Researcher: How does a small protein grip helices that expose greasy and aromatic side chains among charged ones? That is the problem posed by this SpoOB alpha-helical domain-containing protein from Paenibacillus. Our minibinder has 93 residues.

Target: MGSNRPFNEECFSNQSENGAFLMGDERESDQDLRLIRLFNHYRHDWMNEIQLIFGYVKLRKYDKLESLMQNIKVKVQRESNVSKLGVPELIMYVFSVQAEVKELKLEVEMEHEIHLNELLIDCKELTRLLIAVIEVFKEHAVVHHEHEYGLQLKLTQTVGKLTIDGHYQCDKTGNQLLPALERVRLQSDMNMTWKTNQWDGHSIGVSIELPLNI

Starting binder: RRFLTIEEFLDLFREFSRRRGSDDPAGNLSEFAFYYGLAQALDPDFDPEDLEDAFDDEDDFMDDLLDSFYDKLASPDGEDVVDNLYDFFENLS

Computed backbone of the complex, before any changes:
């Protein structure tokens, strides 16, 4: 039977069955430190929004206040949809990049809830694939930090298919990204359709289509 | 009691995540912080034990909470409500 945790993910393998000294496990401390760092990023971001709210209330600019509140509602809905993917490693990675990587504006969109953990797909390999793809763009953005770059990922689930469409806004240095994306594709064992495109040297698209077993 | 420590807040968040069947505590953290902060701003005596009822239908609770918050912002109490929300985030220690 053994331990529940020490398999592939290990990020959450702190639990011990013997129970004698579960406290002070280094992995539990690391998880707590991650949560505190992430919370402090969110606290700072929310306090900035609250200062805008206060300004509009004080100046009685209720039209602008209504617009600000609608934007907050959209932002919260996008975060909620990511949080419901059901794959903790991927969710933590996305939120950590969004909070900590200032050179890359990462947006993850889906029009409806998608529960990856409920699909007949290999979520571990999908997670590795998506992280590897995002890391390609993150590394480019960090190296070329004189500009802010944007990566938009759109997840779409239809009958029999999951599609991930990535669009990266870059400059002409983006030509080096296609070989890096090809290396990611070749390292993956996923049964997928993979397409890359580049437009006018300032946008790169990657499309990944996964069949869903019916 | 009126101001949580970060550890007390994270304990509430972990319980919220567990009740919703999620093993990814960081995944809802921004959302939870915002909505819990709103609940505290509207009612500083908001009881964390009422979270289960408040989150039974997440979409309806969040929509009602945002509507209530906006109505208060447009009322004579608007500055006080914003101060309560700011104080929630500022005073987590």
């Amino acid at each position: 039977m053994g331990s529940n945790r020490p398999f592939n993910e290990e990020c959450f393998s702190n639990q011990s069955e013997n129970g004698a000294f579960l406290m002070g496990d280094e992995r539990e401390s690391d998880q707590d430190l991650r949560l505190i760092r992430l919370f402090n990023h969110y606290r700072h971001d929310w306090m900035n929004e609250i200062q805008l709210i206060f300004g509009y209330v004080k100046l009685r600019k209720y039209d602008k206040l209504e617009s600000l509140m609608q934007n907050i509602k959209v932002k919260v809905q996008r975060e909620s949809n990511v949080s419901k993917l059901g794959v903790p490693e991927l969710i933590m990675y996305v939120f950590s990049v969004q909070a900590e990587v200032k050179e890359l504006k990462l947006e993850v969109e889906m029009e409806h809830e998608i529960h990856l953990n409920e699909l007949l797909i290999d979520c571990k390999e999908l997670t590795r694939l998506l992280i590897a793809v995002i890391e390609v763009f993150k590394e480019h953005a960090v190296v070329h930090h004189e500009h802010e770059y944007g990566l938009q990922l759109k997840l779409t689930q239809t009958v029999g298919k999951l599609t991930i469409d990535g669009h990266y806004q870059c400059d002409k240095t983006g030509n080096q990204l296609l070989p890096a994306l090809e290396r990611v594709r070749l390292q993956s064992d996923m049964n997928m359709t993979w397409k890359t495109n580049q437009w006018d040297g300032h946008s790169i698209g990657v499309s990944i289509e996964l069949p869903l077993n019916i | 009691r009126r101001f949580l420590t970060i550890e007390e807040f994270l304990d509430l968040f972990r319980e919220f995540s567990r009740r919703r069947g999620s093993d990814d505590p960081a995944g809802n953290l921004s959302e939870f912080a915002f909505y819990y902060g709103l609940a505290q701003a509207l009612d500083p005596d908001f009881d964390p034990e009422d979270l289960e009822d408040a989150f039974d239908d997440e979409d309806d609770f969040m929509d009602d909470l945002l509507d209530s918050f906006y109505d208060k912002l447009a009322s004579p109490d608007g500055e006080d409500v914003v101060d309560n929300l700011y104080d929630f985030f500022e005073n987590l220690s």

Modeller: Every structure and outcome here is computed, with no experimental check. Edits always refer to the binder.

Researcher: Binder Leu10, in helix 1, rests on target Leu35 and Ile36. Is predicted binding worse or better with p.Leu10Phe?

Modeller: Far worse. The ring keeps both contacts and reaches target Phe39, but binder Asn28 loses its hydrogen bond to target Ser83. The added bulk may disturb how the binder sits.

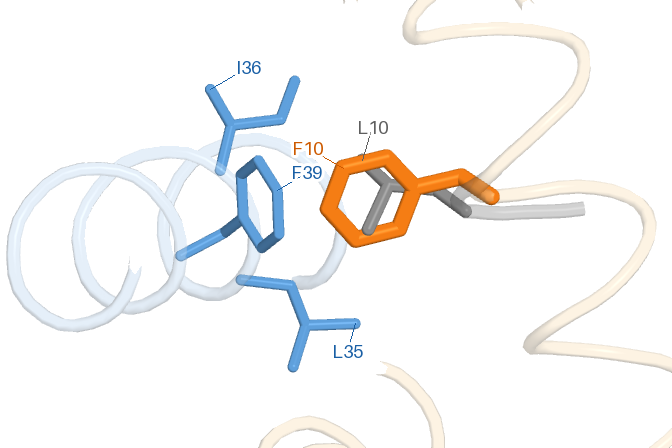
The p.Leu10Phe edit beside target Leu35, Ile36 and Phe39, with the old side chain gray, the new one orange and target residues blue. The close-ups each come from a single predicted structure, whose polar contacts are dashed; the discussion ignores those that don't recur across predictions.

Researcher: Imagine only p.Ile6Leu, where isoleucine in helix 1 touches target Phe39. How would affinity compare?

Modeller: Predicted affinity is lower. Leucine adds target Ile36, but binder Leu29 leaves target Tyr42, and binder Phe89 and Leu92 lose contacts with target Arg43. Moving the side chain's branch point seems to cost packing elsewhere in this setting.

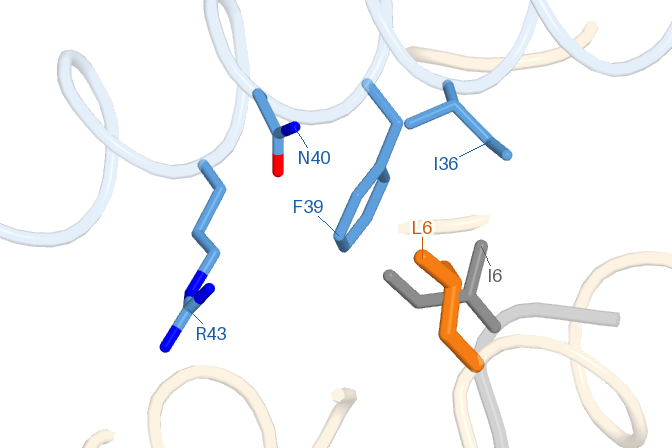
The p.Ile6Leu edit near target Ile36, Phe39 and Arg43.

Researcher: Binder Leu66, in helix 4, lies against target Lys73. Does p.Leu66Phe improve modelled binding?

Modeller: Yes, and this mutant becomes the best design so far. The ring retains Lys73 and adds target Met69, probably because its broad face suits both methionine and lysine's hydrocarbon stem.

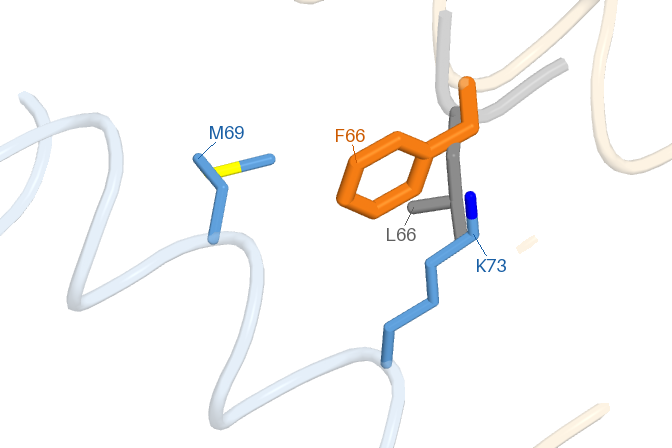
The p.Leu66Phe edit with target Met69 and Lys73.

Researcher: With that edit kept, binder Ile6 still touches target Phe39. Is predicted binding worse or better with p.Ile6Leu now?

Modeller: Worse, so it is dropped. Leucine again reaches target Ile36, but the pose shifts. Binder Leu10 loses Ile36, and binder Ser30 and Phe89 lose contacts with target Trp46 and Arg43, respectively. The local gain apparently fails to cover those losses.

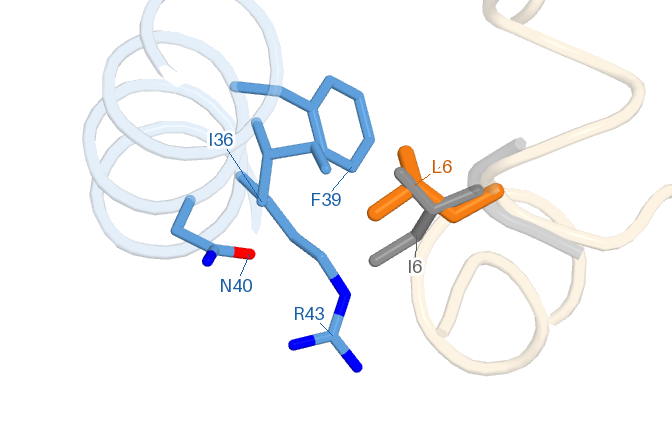
The p.Ile6Leu edit among target Ile36, Phe39, Asn40 and Arg43.

Researcher: Imagine p.Arg20His, p.Asp23Gly, p.Pro25Thr and p.Phe66Leu together. Of the old residues, only Phe66 has steady contacts, with target Met69 and Lys73. How would affinity compare?

Modeller: It is predicted to be comparable, so nothing is kept. The first three still make no lasting contact, Leu66 only grazes its partners, and binder Tyr70 leaves target Leu65. The contacts don't explain why those losses are tolerated.

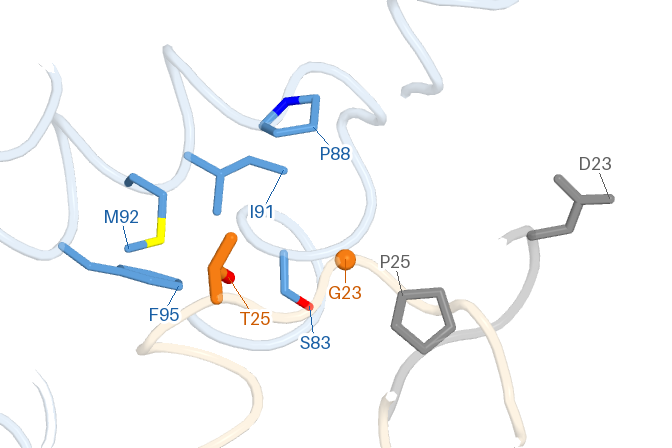
The p.Pro25Thr and p.Asp23Gly edits near target Ser83, Pro88 and Met92, with the old binder overlaid on the new pose.

Researcher: In helix 4, binder Phe66 touches target Met69 and Lys73, Tyr70 touches target Leu65, Glu66 and Met69, and Ala74 brushes target Tyr62. Do p.Phe66Leu, p.Tyr70Leu and p.Ala74Lys improve modelled binding?

Modeller: No, it is on a par, and we keep none. Both leucines lose Met69, while the new lysine forms a salt bridge with Glu66 and packs and hydrogen-bonds with Tyr62. Polar gains may offset lost packing.

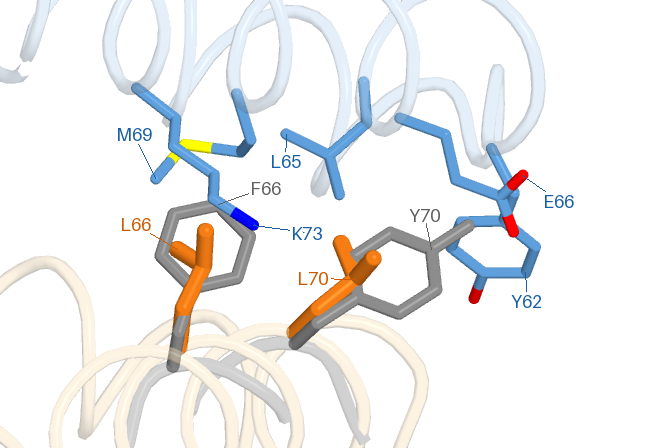
The p.Tyr70Leu and p.Phe66Leu edits facing target Leu65, Glu66, Met69 and Lys73.

Researcher: Binder Phe89, in helix 5, contacts target Arg43, Trp46, Met47 and Ile50. Binder Ile6 and Leu92 touch target Phe39, and Leu92 also hydrogen-bonds to Arg43. Is predicted binding worse or better with p.Ile6Leu, p.Phe89Val and p.Leu92Phe?

Modeller: Far worse, with no reliable placement of the binder. Valine probably cannot fill the ring's space, though the three edits can't be separated.

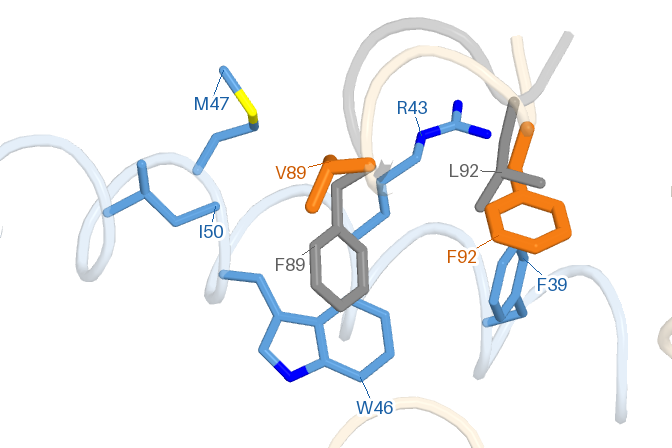
The p.Phe89Val and p.Leu92Phe edits with target Phe39, Arg43, Trp46 and Ile50.

Researcher: Imagine p.Ile6Leu, p.Pro25Leu and p.Ala74Met. Binder Ile6 touches target Phe39, Pro25 in helix 2 has no steady partner, and Ala74 skims target Tyr62. How would affinity compare?

Modeller: Predicted affinity is higher, and all three enter the best design so far. Leu6 adds target Ile36, Leu25 reaches target Leu35, and Met74 settles against Tyr62. Binder Glu31 also gains a hydrogen bond to target Ser80. Longer hydrophobic side chains plausibly fill gaps. Since leucine at 6 did worse alone, its companions may be compensating.

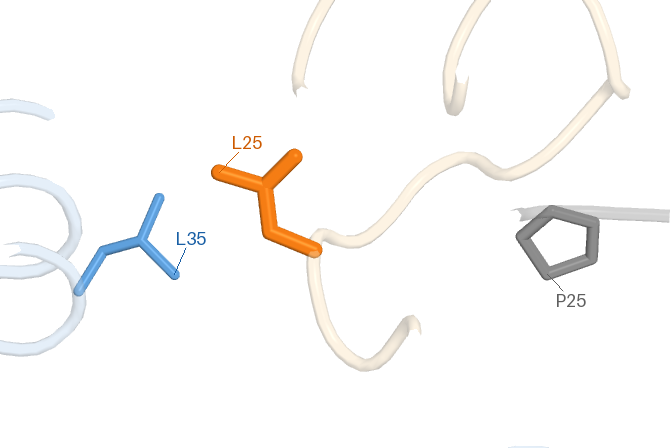
The p.Pro25Leu edit beside target Leu35, with the old binder overlaid on the new pose.

Researcher: At the binder's tail, Leu92 touches target Phe39 and makes a backbone hydrogen bond with target Arg43, while its neighbours lack steady contacts. Do p.Asn91Gly, p.Leu92Ile and p.Ser93Asn improve modelled binding?

Modeller: No, it is about level, so they are left out. Isoleucine preserves both interactions and the neighbours stay unengaged, suggesting that either aliphatic shape serves.

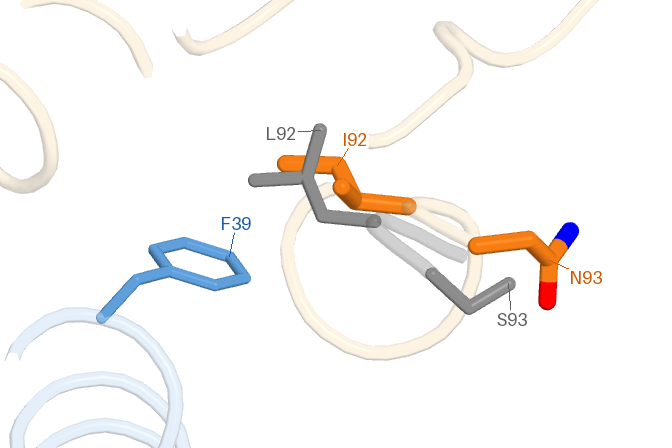
The p.Leu92Ile and p.Ser93Asn edits near target Phe39.

Researcher: Binder Tyr86, in helix 5, covers target Met47, Ile50 and Gln51. Is predicted binding worse or better with p.Tyr86Ile?

Modeller: Neither, and tyrosine stays. Isoleucine keeps Ile50 and trades the others for target Phe54, while binder Glu79 reaches target Lys58. The ring appears dispensable.

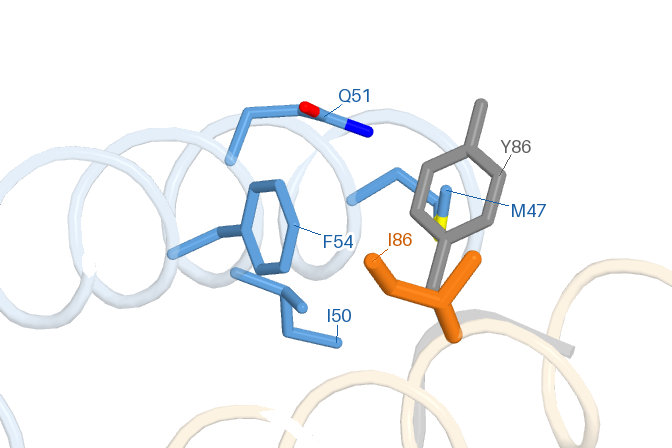
The p.Tyr86Ile edit with target Met47, Ile50, Gln51 and Phe54.

Researcher: Imagine p.Arg14Val, p.Asn28Trp, p.Tyr35Ser and p.Tyr86Leu. Binder Arg14 pairs with target Asp32, Asn28 meets target Glu79 and Ser83, Tyr35 touches target Val76, and Tyr86 has the contacts just described. How would affinity compare?

Modeller: Predicted affinity is much lower. Val14 loses the salt bridge, Trp28 loses a hydrogen bond to Glu79's backbone and only grazes Ser83, Ser35 loses Val76, and Leu86 keeps just Ile50. These losses probably add up, with no single culprit established.

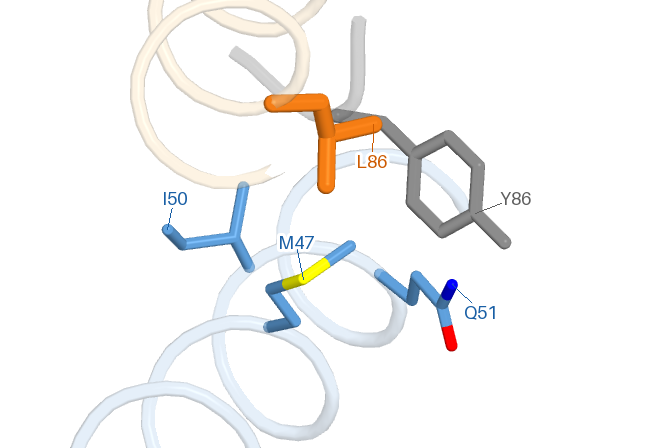
The p.Tyr86Leu edit near target Met47, Ile50 and Gln51.

Researcher: Binder Glu7 has no steady partner, Asp63 brushes target Lys73, Met74 touches target Tyr62, and Glu90 touches target Met47 and makes a backbone hydrogen bond with target Arg43. Do p.Glu7Gly, p.Asp63Leu, p.Met74Lys and p.Glu90Pro improve modelled binding?

Modeller: No, it falls sharply, and no trustworthy pose emerges. Glycine and proline may destabilize helices 1 and 5. Lysine at 74 was tolerated earlier, making it a less obvious suspect.

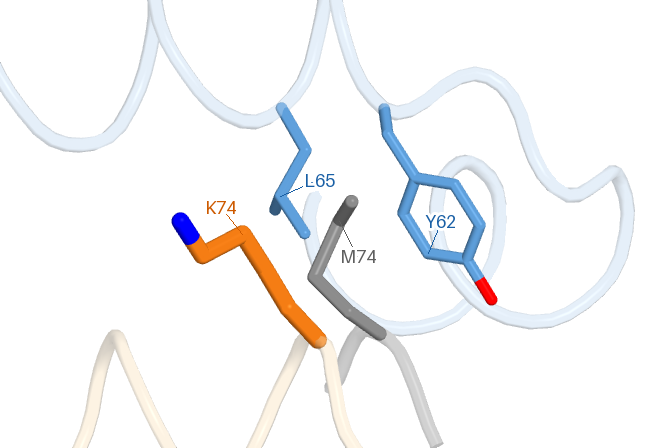
The p.Met74Lys edit beside target Tyr62 and Leu65.

Researcher: Binder Phe9 rests on target Phe39, Leu85 on target Ile50, and Glu7 remains unengaged. Is predicted binding worse or better with p.Glu7Ile, p.Phe9Met and p.Leu85Lys?

Modeller: Far worse, and the binder's position is uncertain. Putting a charge against Ile50 could be costly, as could losing the aromatic partner of Phe39.

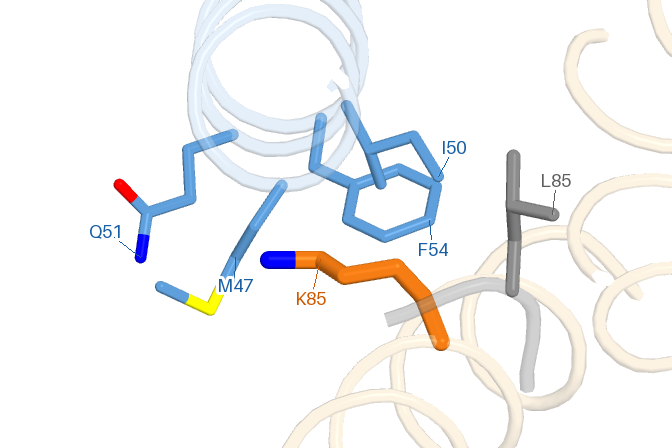
The p.Leu85Lys edit near target Met47, Ile50 and Phe54.

Researcher: Imagine p.Arg14Lys, p.Ala33Lys and p.Asp67Glu. Binder Arg14 pairs with target Asp32, Ala33 in helix 2 touches target Phe39, and Asp67 skims target Lys73. How would affinity compare?

Modeller: Predicted affinity is much lower, again without a dependable pose. Two edits conserve charge, so I suspect the long, charged lysine replacing alanine against an aromatic surface, but it isn't isolated.

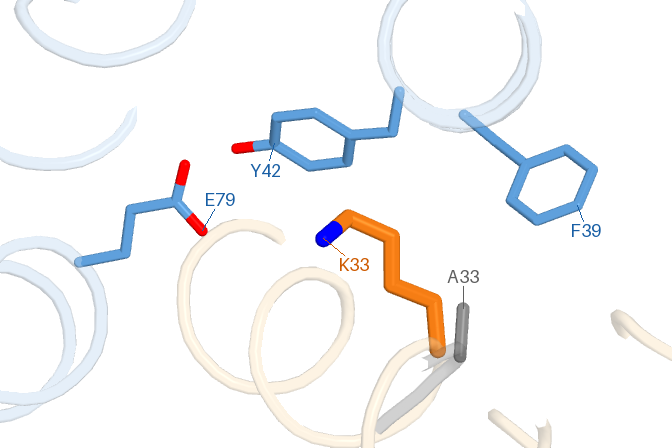
The p.Ala33Lys edit near target Phe39, Tyr42 and Glu79.

Researcher: Binder Phe13 touches target Leu35, Tyr86 covers target Met47, Ile50 and Gln51, and Gly37 and Pro76 lack steady contacts. Do p.Phe13Leu, p.Gly37Ser, p.Pro76Gly and p.Tyr86Ile improve modelled binding?

Modeller: Yes, and all four are kept. Leu13, Ser37 and Gly76 only brush target Leu35, Trp46 and Tyr62, respectively, and Ile86 holds Ile50. Binder Ala33 and Phe34 gain target Tyr42 and binder Met74 gains target Leu65, though other contacts disappear, including binder Ser30's hydrogen bond to Trp46. The benefit may come from resettled packing, since isoleucine at 86 was neutral alone.

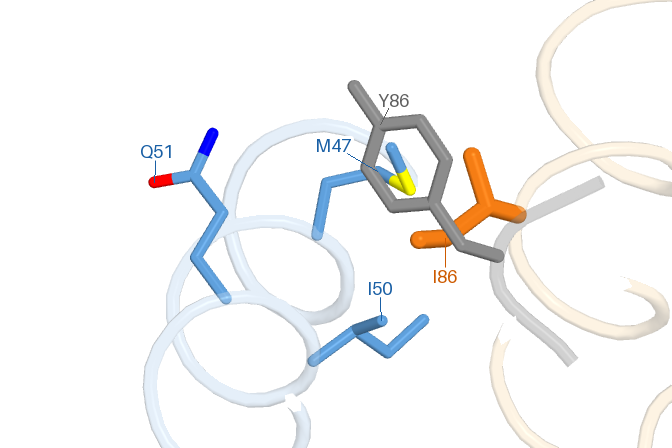
The p.Tyr86Ile edit facing target Met47, Ile50 and Gln51.

Researcher: Which design is best overall?

Modeller: That last mutant, predicted to bind far better than the start, with a confidently modelled interface. It carries p.Ile6Leu, p.Phe13Leu, p.Pro25Leu, p.Gly37Ser, p.Leu66Phe, p.Ala74Met, p.Pro76Gly and p.Tyr86Ile.

Final binder: RRFLTLEEFLDLLREFSRRRGSDDLAGNLSEFAFYYSLAQALDPDFDPEDLEDAFDDEDDFMDDLFDSFYDKLMSGDGEDVVDNLIDFFENLS

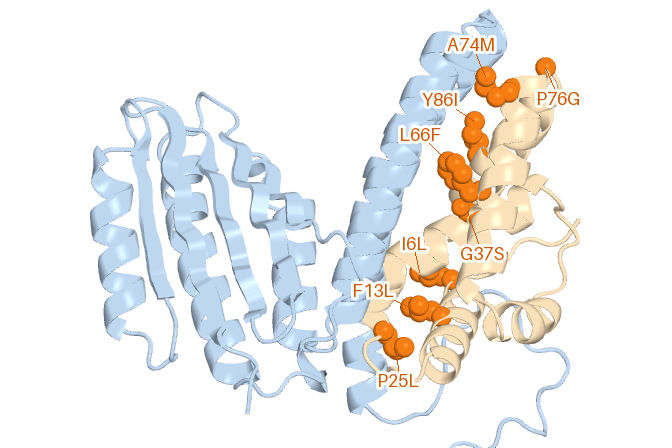
The whole final complex, with the target pale blue, the binder pale orange and side chains that differ from the start as orange spheres.

Researcher: What does this target want from a binder?

Modeller: The predictions favor broad hydrophobic coverage. That means aliphatic residues at binder positions 6, 10, 25 and 92 and a ring at 9 around target Leu35, Ile36 and Phe39. Binder Phe34 and Phe89 lie against target Trp46, and hydrophobic residues at 85 and 86 cover target Ile50. On helix 4, they favor phenylalanine at 66 against target Met69, the one edit that helped alone, and accommodate methionine at 74 against target Tyr62. Polar links persist from binder Arg14 to target Asp32, and through backbone hydrogen bonds from binder 89 and 92 to target Arg43.

They disfavor phenylalanine at 10, and leucine at 6 on its own. Less certainly, because these came in groups, they argue against shrinking 89, placing lysine at 33 or 85, stripping polar links, or putting proline at 90.